# Swapping side chains on an 81-residue minibinder against NhaP2

The target was the Pseudomonas K(+)/H(+) antiporter NhaP2, possibly just one domain of it: MFSQAPQRGLDLRFFGDFVLEGDAQLGAVSALYGLKLEGIDPDMPLSRFITQKVGGAPVVGDQVEWNNTIWTVAVMDGNKIGKVGVRFPEGSRPGPGLFL

Starting binder: SEALREYYRRRAEELARELIEIYRRNGYQPSAARFILELFRDMPYERIVEVLEEIIRLIRENIQSREAVNEAGELAVRAAQ

The two are predicted to dock like this:
Amino acid sequence: MFSQAPQRGLDLRFFGDFVLEGDAQLGAVSALYGLKLEGIDPDMPLSRFITQKVGGAPVVGDQVEWNNTIWTVAVMDGNKIGKVGVRFPEGSRPGPGLFL
Amino acid sequence: SEALREYYRRRAEELARELIEIYRRNGYQPSAARFILELFRDMPYERIVEVLEEIIRLIRENIQSREAVNEAGELAVRAAQ
Repeated sequence: MFSQAPQRGLDLRFFGDFVLEGDAQLGAVSALYGLKLEGIDPDMPLSRFITQKVGGAPVVGDQVEWNNTIWTVAVMDGNKIGKVGVRFPEGSRPGPGLFL
Repeated sequence: SEALREYYRRRAEELARELIEIYRRNGYQPSAARFILELFRDMPYERIVEVLEEIIRLIRENIQSREAVNEAGELAVRAAQ
């Protein structure tokens, strides 16, 4: 049981298949979706990783491609990325979800 | 009326182009501005004009301020919900 009731959140039509917290560890995100994490610190927060890929100060709407997947800055939290949308290629499926 | 709707349509297009140009001139990716504009695609033109005028005002007052740009982004996301 993840929530008693749906909360208003970001519209997935714009941000992709899922929205992730910027504080999520890259290793956990990669394991959740079956992505390859080659030579990158698995403990790095998603927010820092996407910021590095943007190559400057991120703003809402910045997009990067990694692991054949589109990552969109959805919400800023101060100067860091608070939420990230992830869109997988058409016809792709992420790996088994981790629940429980 | 039809005339008023057409006025807002033209104004919205003008503001959309302005937002993209503001992003480009100030070192932000124009694609981020276009993403923000995509958030509004289902809004009535009058509402789009209201939101874009506020966004552009926030950015122009403090274009070098990360807070102003972040606030504009938050406003855009909220307006699109």

The site on the target combined helical residues (F14, F15, V54), strand residues (G61 to Q63, T72, M76) and loops (F2 to Q4, P6 to D11, A57 to V60, N79). Every structure and outcome below was computed, with binding judged from modelled complexes and nothing measured.

A script chose the swaps, which are all on the binder, and applied each set to the best design so far. The starting design had no reliable docking position, so none of its residues had contacts that could be trusted.

## 1. Y23L/Y28Q/E38P

This variant replaced tyrosines in helix 1 and the following loop, and put proline into helix 2. Carrying these swaps, the binder was predicted to bind less well than the start. Its placement stayed uncertain. Proline can disrupt a helix, but no contacts explained the result.

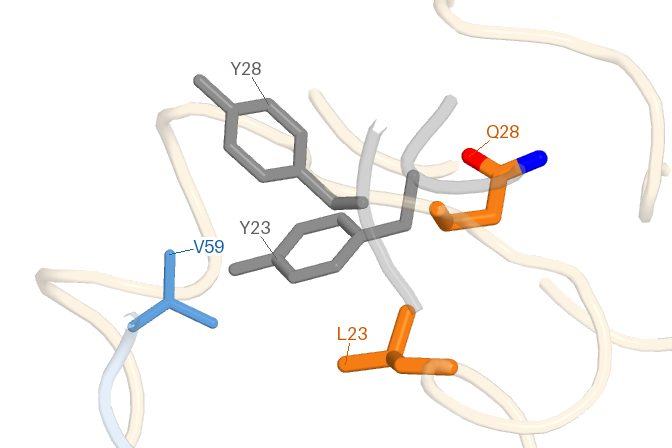
Y28Q and Y23L near target V59, with old side chains in gray, new ones in orange and target residues in blue. Only one of the repeated predictions is pictured each time, with dashes for its possible hydrogen bonds; the text goes by what most predictions agree on, which may be fewer bonds.

## 2. A3E/L39V/R66Q

Here helix 1 gained an acid, a helix 2 leucine was shortened, and helix 4 lost a positive charge. The modelled interaction lost strength against the start. With neither design docking convincingly, the cause remained open.

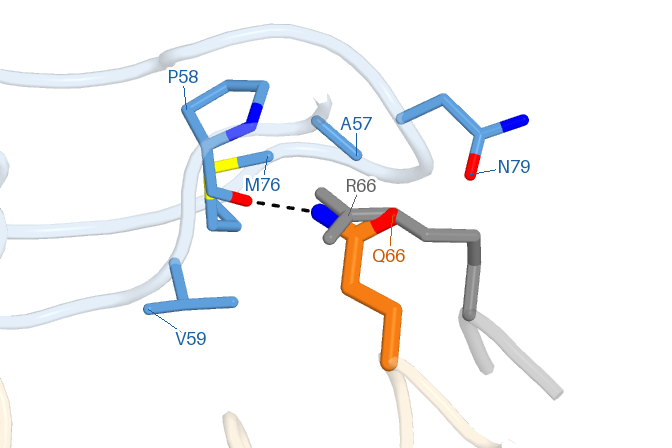
R66Q with target A57, P58, V59, M76 and N79.

## 3. F35L/R41H/R66D

Helix 2 traded phenylalanine for leucine and arginine for histidine, while position 66 reversed its charge. As a result, predicted affinity was lost relative to the start. Again there was no dependable interface to interpret.

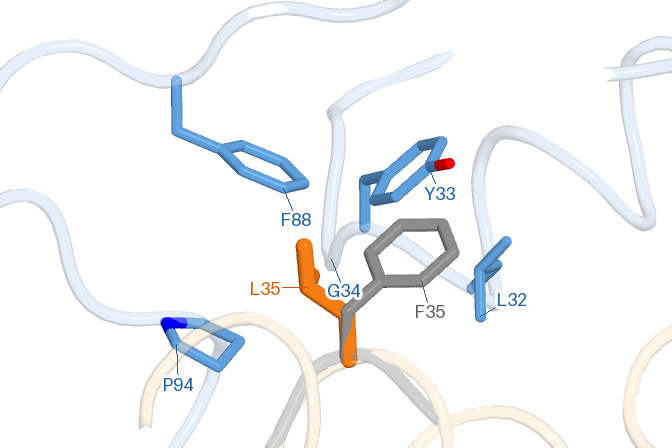
F35L with target L32, Y33, G34, F88 and P94, the old binder overlaid on the new pose.

## 4. F35L/N70E/V77A

F35L returned, alongside an added acid and a trimmed valine in helix 4. For this binder, the computed association was disfavored relative to the start. Two swaps shrank hydrophobic side chains, although the unsettled model could not show whether that mattered.

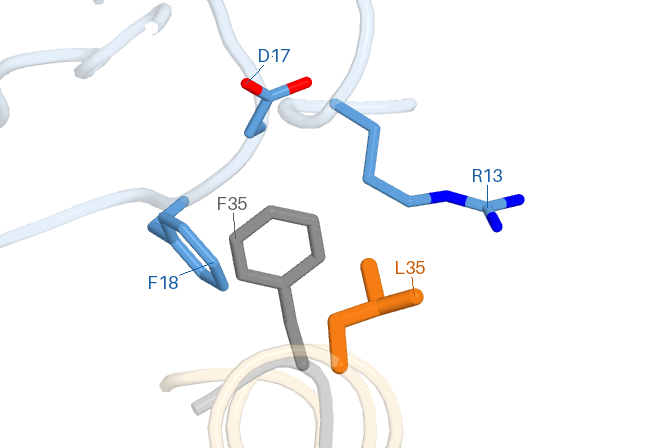
F35L with target R13, D17 and F18, the old binder overlaid on the new pose.

## 5. Y28F/V69A

These swaps removed a hydroxyl from the loop tyrosine and shortened a helix 4 valine. The predicted verdict was destabilizing for binding compared with the start. The binder still found no clear seat, and no structural reason emerged.

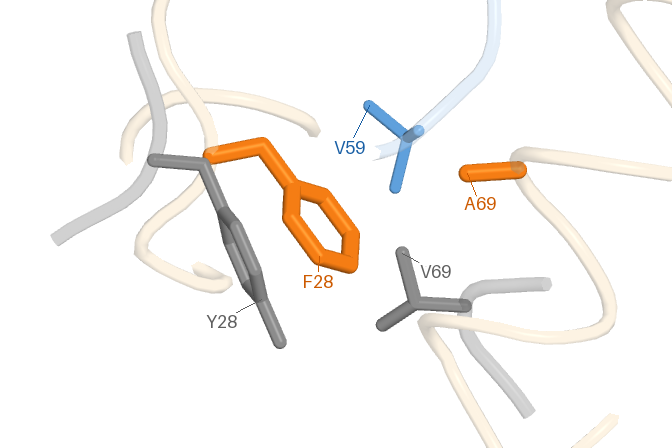
Y28F and V69A near target V59.

## 6. F35H/L39D/V77N

Hydrophobic residues in helices 2 and 4 became polar or charged. With these swaps, affinity was expected to fall below that of the start. Polar groups are costly to bury, but without a credible complex that explanation was only a guess.

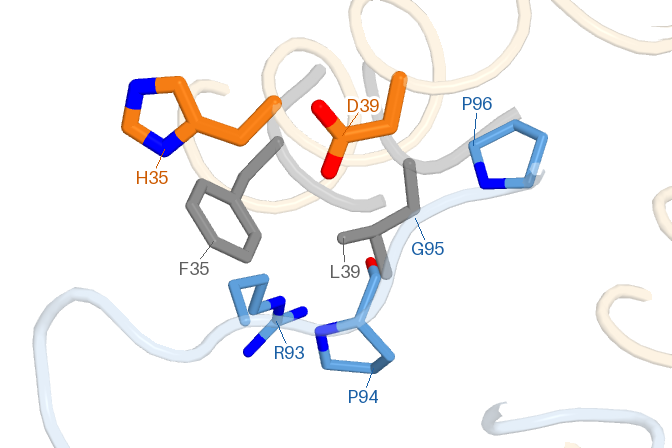
F35H and L39D with target R93 to P96, the old binder overlaid on the new pose.

## 7. D42N/E74D/Q81R

This set neutralized a loop aspartate, shortened a helix 4 acid and ended the chain with arginine. Carrying it, the binder was impaired in predicted binding relative to the start. Its position remained too doubtful to say why.

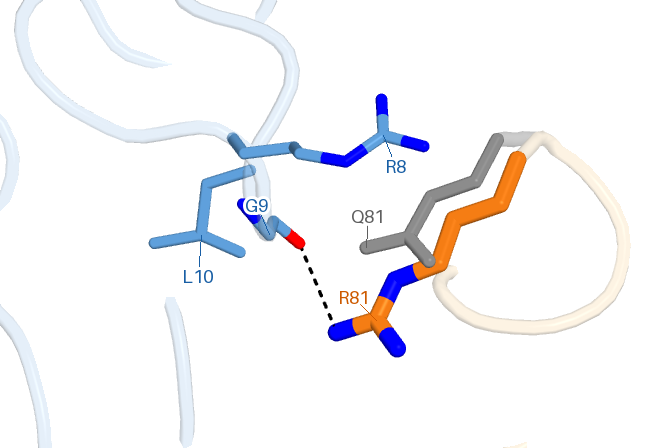
Q81R with target R8, G9 and L10.

## 8. F35K/E38D

Both swaps lay in helix 2, where an aromatic ring became a lysine and a glutamate was shortened. The computed interaction was weaker than the start's. No trustworthy contacts appeared, so the starting design stayed in place.

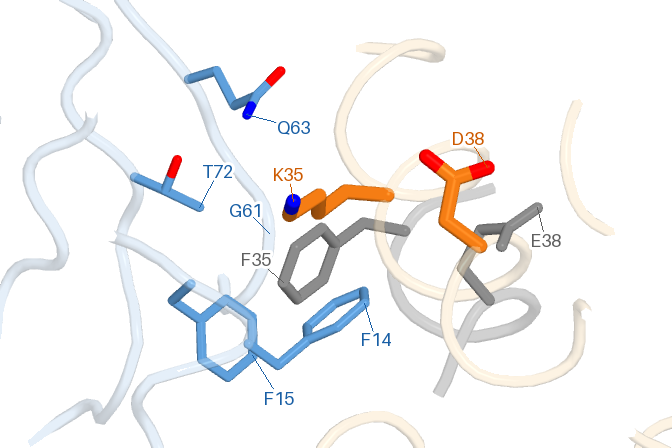
F35K and E38D with target F14, F15, G61, Q63 and T72.

## 9. V69A/G73A/E74I

In helix 4, valine and glycine became alanines, and glutamate became isoleucine. None had an established partner. As a result of these swaps, predicted affinity was gained, and this became the best design so far.

The binder now docked in a defined way, with A69 against target V59, A73 against V60 and I74 against L10. Alanine favors a helix more than glycine does, and isoleucine suits a leucine neighbor better than a charged glutamate does. Together they probably gave helix 4 a nonpolar face matching the target's loops. No swap could take sole credit, and V69A had not been enough in variant 5.

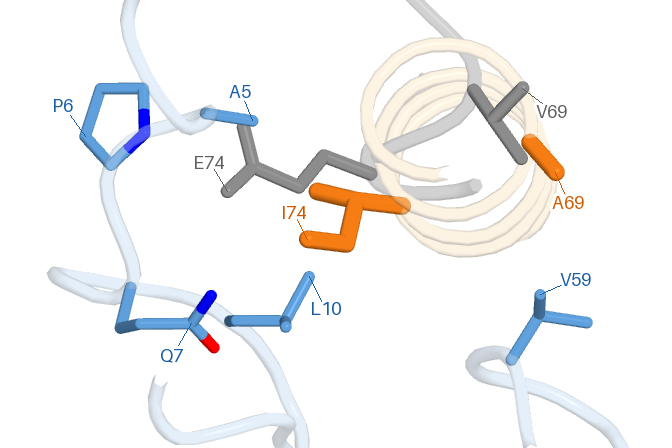
E74I and V69A with target A5, P6, Q7, L10 and V59, the old binder overlaid on the new pose.

## 10. R66F/A68P

Binder R66 had rested on target A57 and V59 and hydrogen-bonded to the P58 backbone. A68, also in helix 4, had no lasting contact. With both replaced, the predicted association was strongly disfavored relative to the best design so far.

The defined docking disappeared. Phenylalanine cannot supply arginine's hydrogen bond, and proline may have distorted the helix that faced the target. Either could have been responsible.

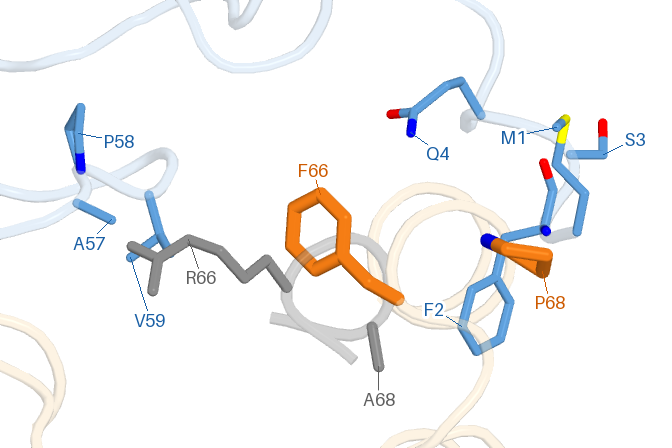
R66F and A68P with target M1 to Q4 and A57 to V59, the variant overlaid on the earlier pose.

## 11. L39V/I63P

L39 in helix 2 had leaned on target F14, while I63, in the loop before helix 4, had no regular partner. The computed verdict was strongly stabilizing for binding, and both swaps were carried forward.

V39 still met F14, P63 stayed off the target, and binder A32 lost its contact with target D62. Those contacts did not explain such a large gain. Valine may have fitted F14 more neatly, or proline may have stiffened the loop and positioned helix 4. L39V had not rescued the undocked binder in variant 2.

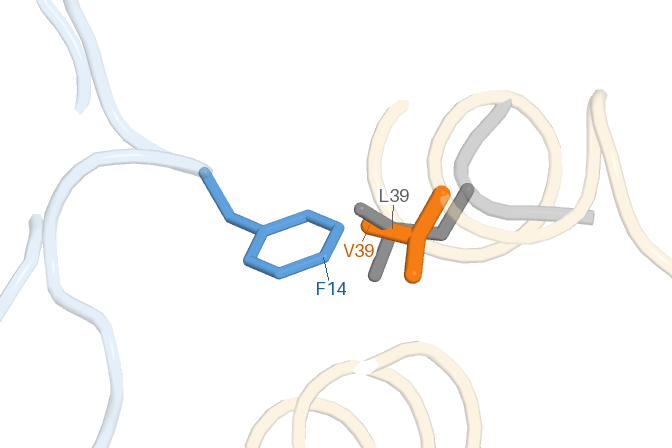
L39V beside target F14.

## 12. F35Q/A80E

F35 in helix 2 had nestled against target F15, G61 and T72, and A80 near the end of helix 4 had touched F14. With these swaps, affinity was expected to drop sharply from the best design so far.

The model no longer placed the binder reliably. Both swaps put polar groups against the target's phenylalanines, which probably offered little compensation for the water those groups would have to shed.

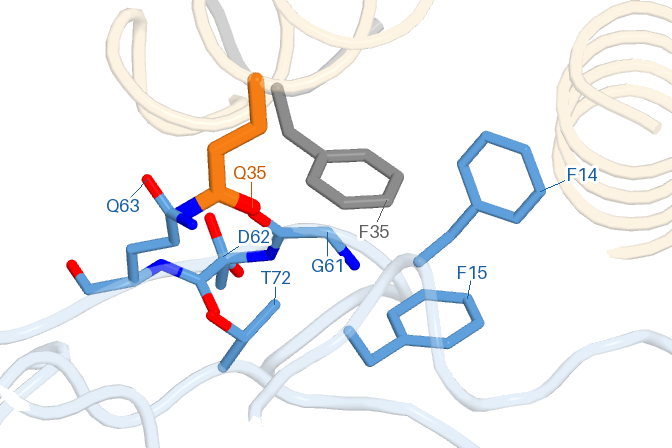
F35Q with target F14, F15, G61 to Q63 and T72, the variant overlaid on the earlier pose.

## 13. V51F/A80H

V51 in helix 3 had made no consistent target contact, whereas A80 had sat against target F14. Carrying larger rings at both positions, the binder was predicted to bind less well than the best design so far.

H80 still touched F14, and F51 remained off the interface. Binder A32 even regained target D62, and F35 reached F14, so extra contacts did not guarantee a better prediction. Position 80 may prefer a small nonpolar residue, or F51 may have disturbed the binder's own packing.

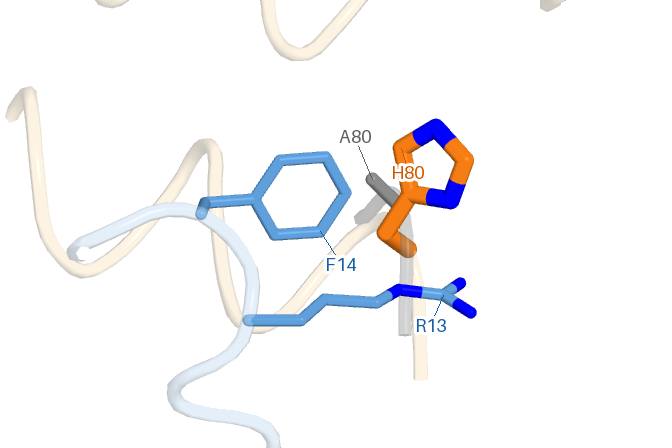
A80H with target R13 and F14.

## 14. F35Y/E54R

This variant added a hydroxyl to the ring lying against target F15, G61 and T72. It also reversed the charge of E54, a helix 3 residue with no stable target partner. The modelled interaction lost a great deal of strength against the best design so far.

Docking became uncertain. The hydroxyl may have lacked room or a hydrogen-bond partner, although an indirect effect of E54R could not be excluded.

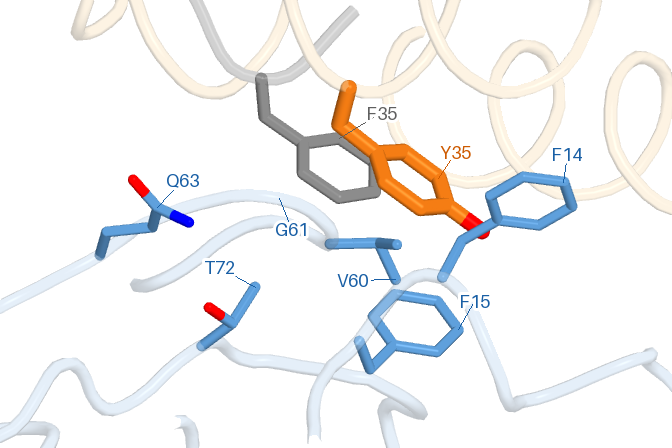
F35Y with target F14, F15, V60, G61, Q63 and T72.

## 15. F35Y/I55V/R78M

The same F35 ring was changed again, along with I55 in helix 3, which had no persistent target contact, and R78 in helix 4, which had lain against target L10. As a result, much predicted affinity was lost relative to the best design so far.

The binder again lacked a settled position. A second large loss involving F35Y suggested that this spot suited a plain phenyl ring. Still, tyrosine was never tested alone, and R78M also removed a charged hydrogen-bond donor.

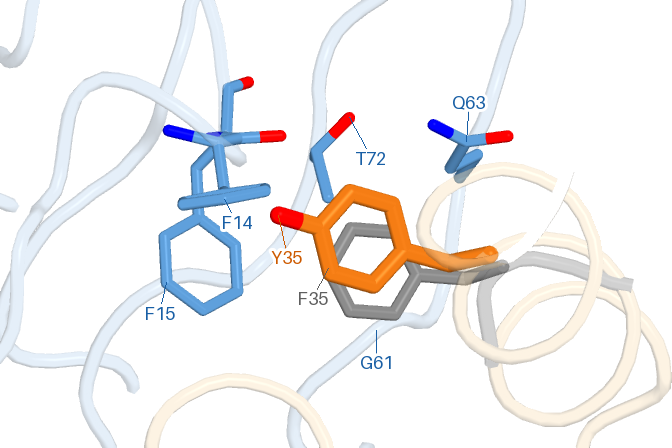
F35Y with target F14, F15, G61, Q63 and T72, the variant overlaid on the earlier pose.

## 16. R66M/L75H

By now R66 was hydrogen-bonding to target N79 as well as the P58 backbone, while resting on A57 and V59. L75, further along helix 4, had no steady partner on the target. For this variant, the computed association was heavily disfavored relative to the best design so far.

No dependable complex remained. Methionine can mimic arginine's greasy stem but not its hydrogen-bonding tip. Histidine at 75 may also have unsettled the binder's fold.

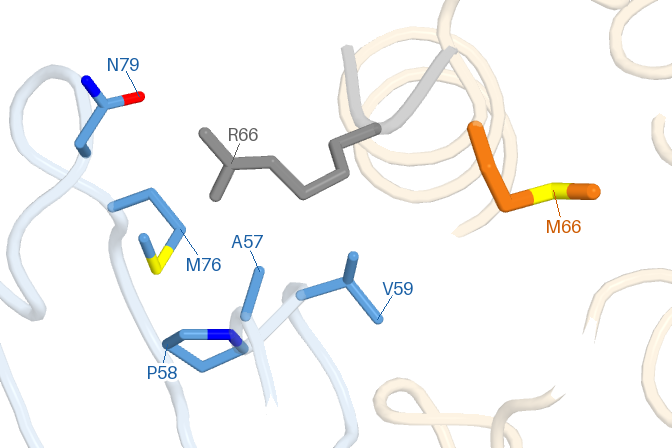
R66M with target A57, P58, V59, M76 and N79, the variant overlaid on the earlier pose.

## 17. Y28F/Q64G

Loop residue Y28 had touched target V59, while Q64, just before helix 4, had not engaged the target consistently. The predicted verdict was stabilizing for binding, making this the best design so far.

F28 kept the V59 contact and G64 stayed clear of the target. Elsewhere, binder A32 regained target D62 and E71 picked up F2. Phenylalanine plausibly suited the nonpolar valine, and glycine may have eased the turn beside P63. Y28F had been part of a loss in variant 5, so any benefit probably depended on the surrounding design.

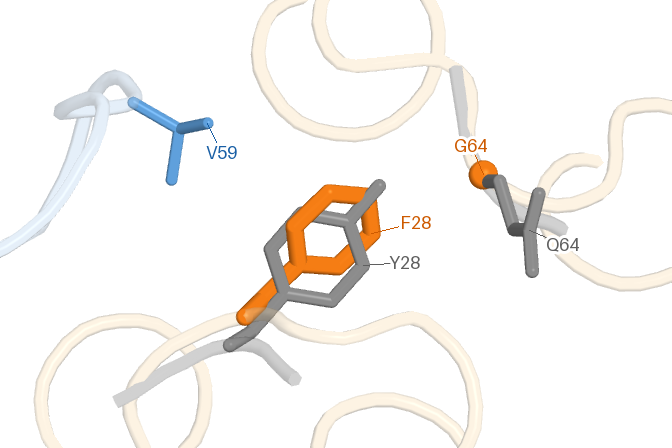
Y28F and Q64G, with target V59.

## 18. A69F/N70D

In helix 4, A69 had touched target V59, and N70 had contacted V59 and V60 while hydrogen-bonding to the V60 backbone. With these swaps, affinity was expected to stay about level, and the best design so far was retained.

F69 still met V59. D70 kept the V60 contact and hydrogen bond but exchanged V59 for M76. Binder R66 lost its bond to P58 and gained packing against N79. Aspartate can accept a hydrogen bond much as asparagine does, and the other changes may have balanced out.

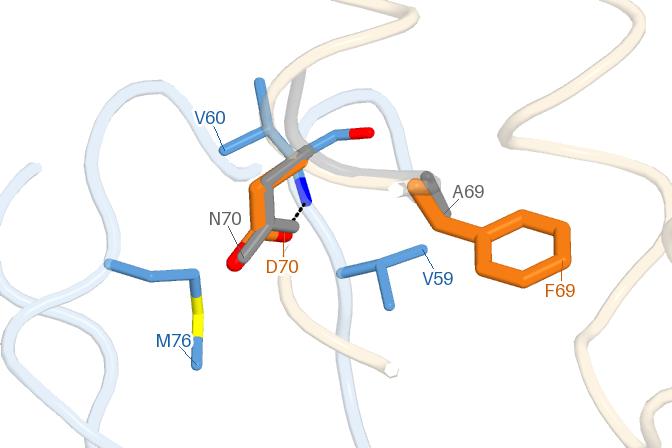
N70D and A69F with target V59, V60 and M76.

## 19. R66D/E67K

These swaps reversed neighboring charges in helix 4. R66 had contacted target A57 and V59 and hydrogen-bonded to P58 and N79, while E67 had only grazed Q4. Carrying them, the binder was impaired in predicted binding relative to the best design so far.

D66 retained only V59, and K67 lay against F2. The short acid probably could not replace arginine's reach or its hydrogen-bond donors. The binder did remain docked, however, hinting that the collapses in variants 10 and 16 involved more than losing arginine.

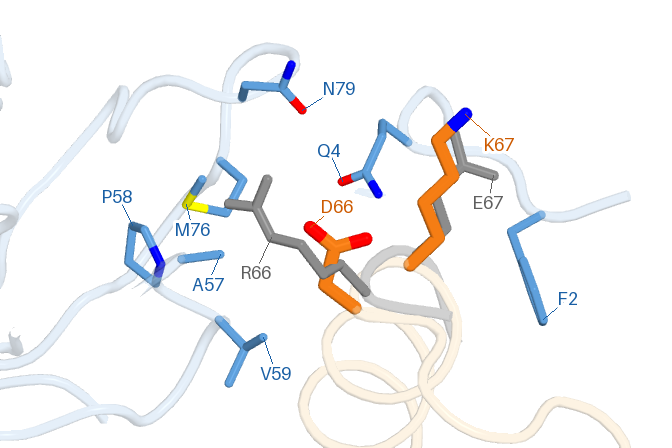
R66D and E67K with target F2, Q4, A57 to V59, M76 and N79.

## What this target wants from a binder

The best design overall was variant 17, which combined Y28F/L39V/I63P/Q64G/V69A/G73A/E74I. It had a confidently modelled interface and far better predicted binding than the start.

Final binder: SEALREYYRRRAEELARELIEIYRRNGFQPSAARFILEVFRDMPYERIVEVLEEIIRLIRENPGSREAANEAAILAVRAAQ

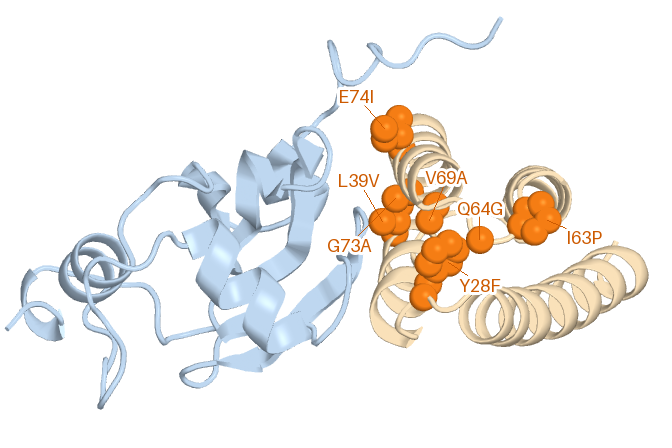
The whole final complex, with the target in pale blue, the binder in pale orange and side chains that differ from the start as orange spheres.

The predictions favored a nonpolar face built mainly from helices 2 and 4. Binder F35 lay against target F15, G61, Q63 and T72, while V39, V77 and A80 gathered around F14, and I74 and V77 covered L10. F28 and A69 met target V59, with a small A73 against V60. Position 69 also tolerated phenylalanine when paired with N70D.

Around that face, the models favored hydrogen-bonding side chains, often aimed at the target's backbone. Binder R66 bonded to P58 and N79, N70 to V60, R78 to P6 and R8, Q81 to G9 and D11, and S31 to D62 and Q63. Off the interface, proline and glycine at 63 and 64 each accompanied a predicted gain.

The predictions argued against replacing F35, even with tyrosine, removing R66, putting larger polar residues at 80, or placing proline inside a helix. Because every variant combined swaps, these preferences were inferred from groups of changes, and whether any design really binds remains unknown.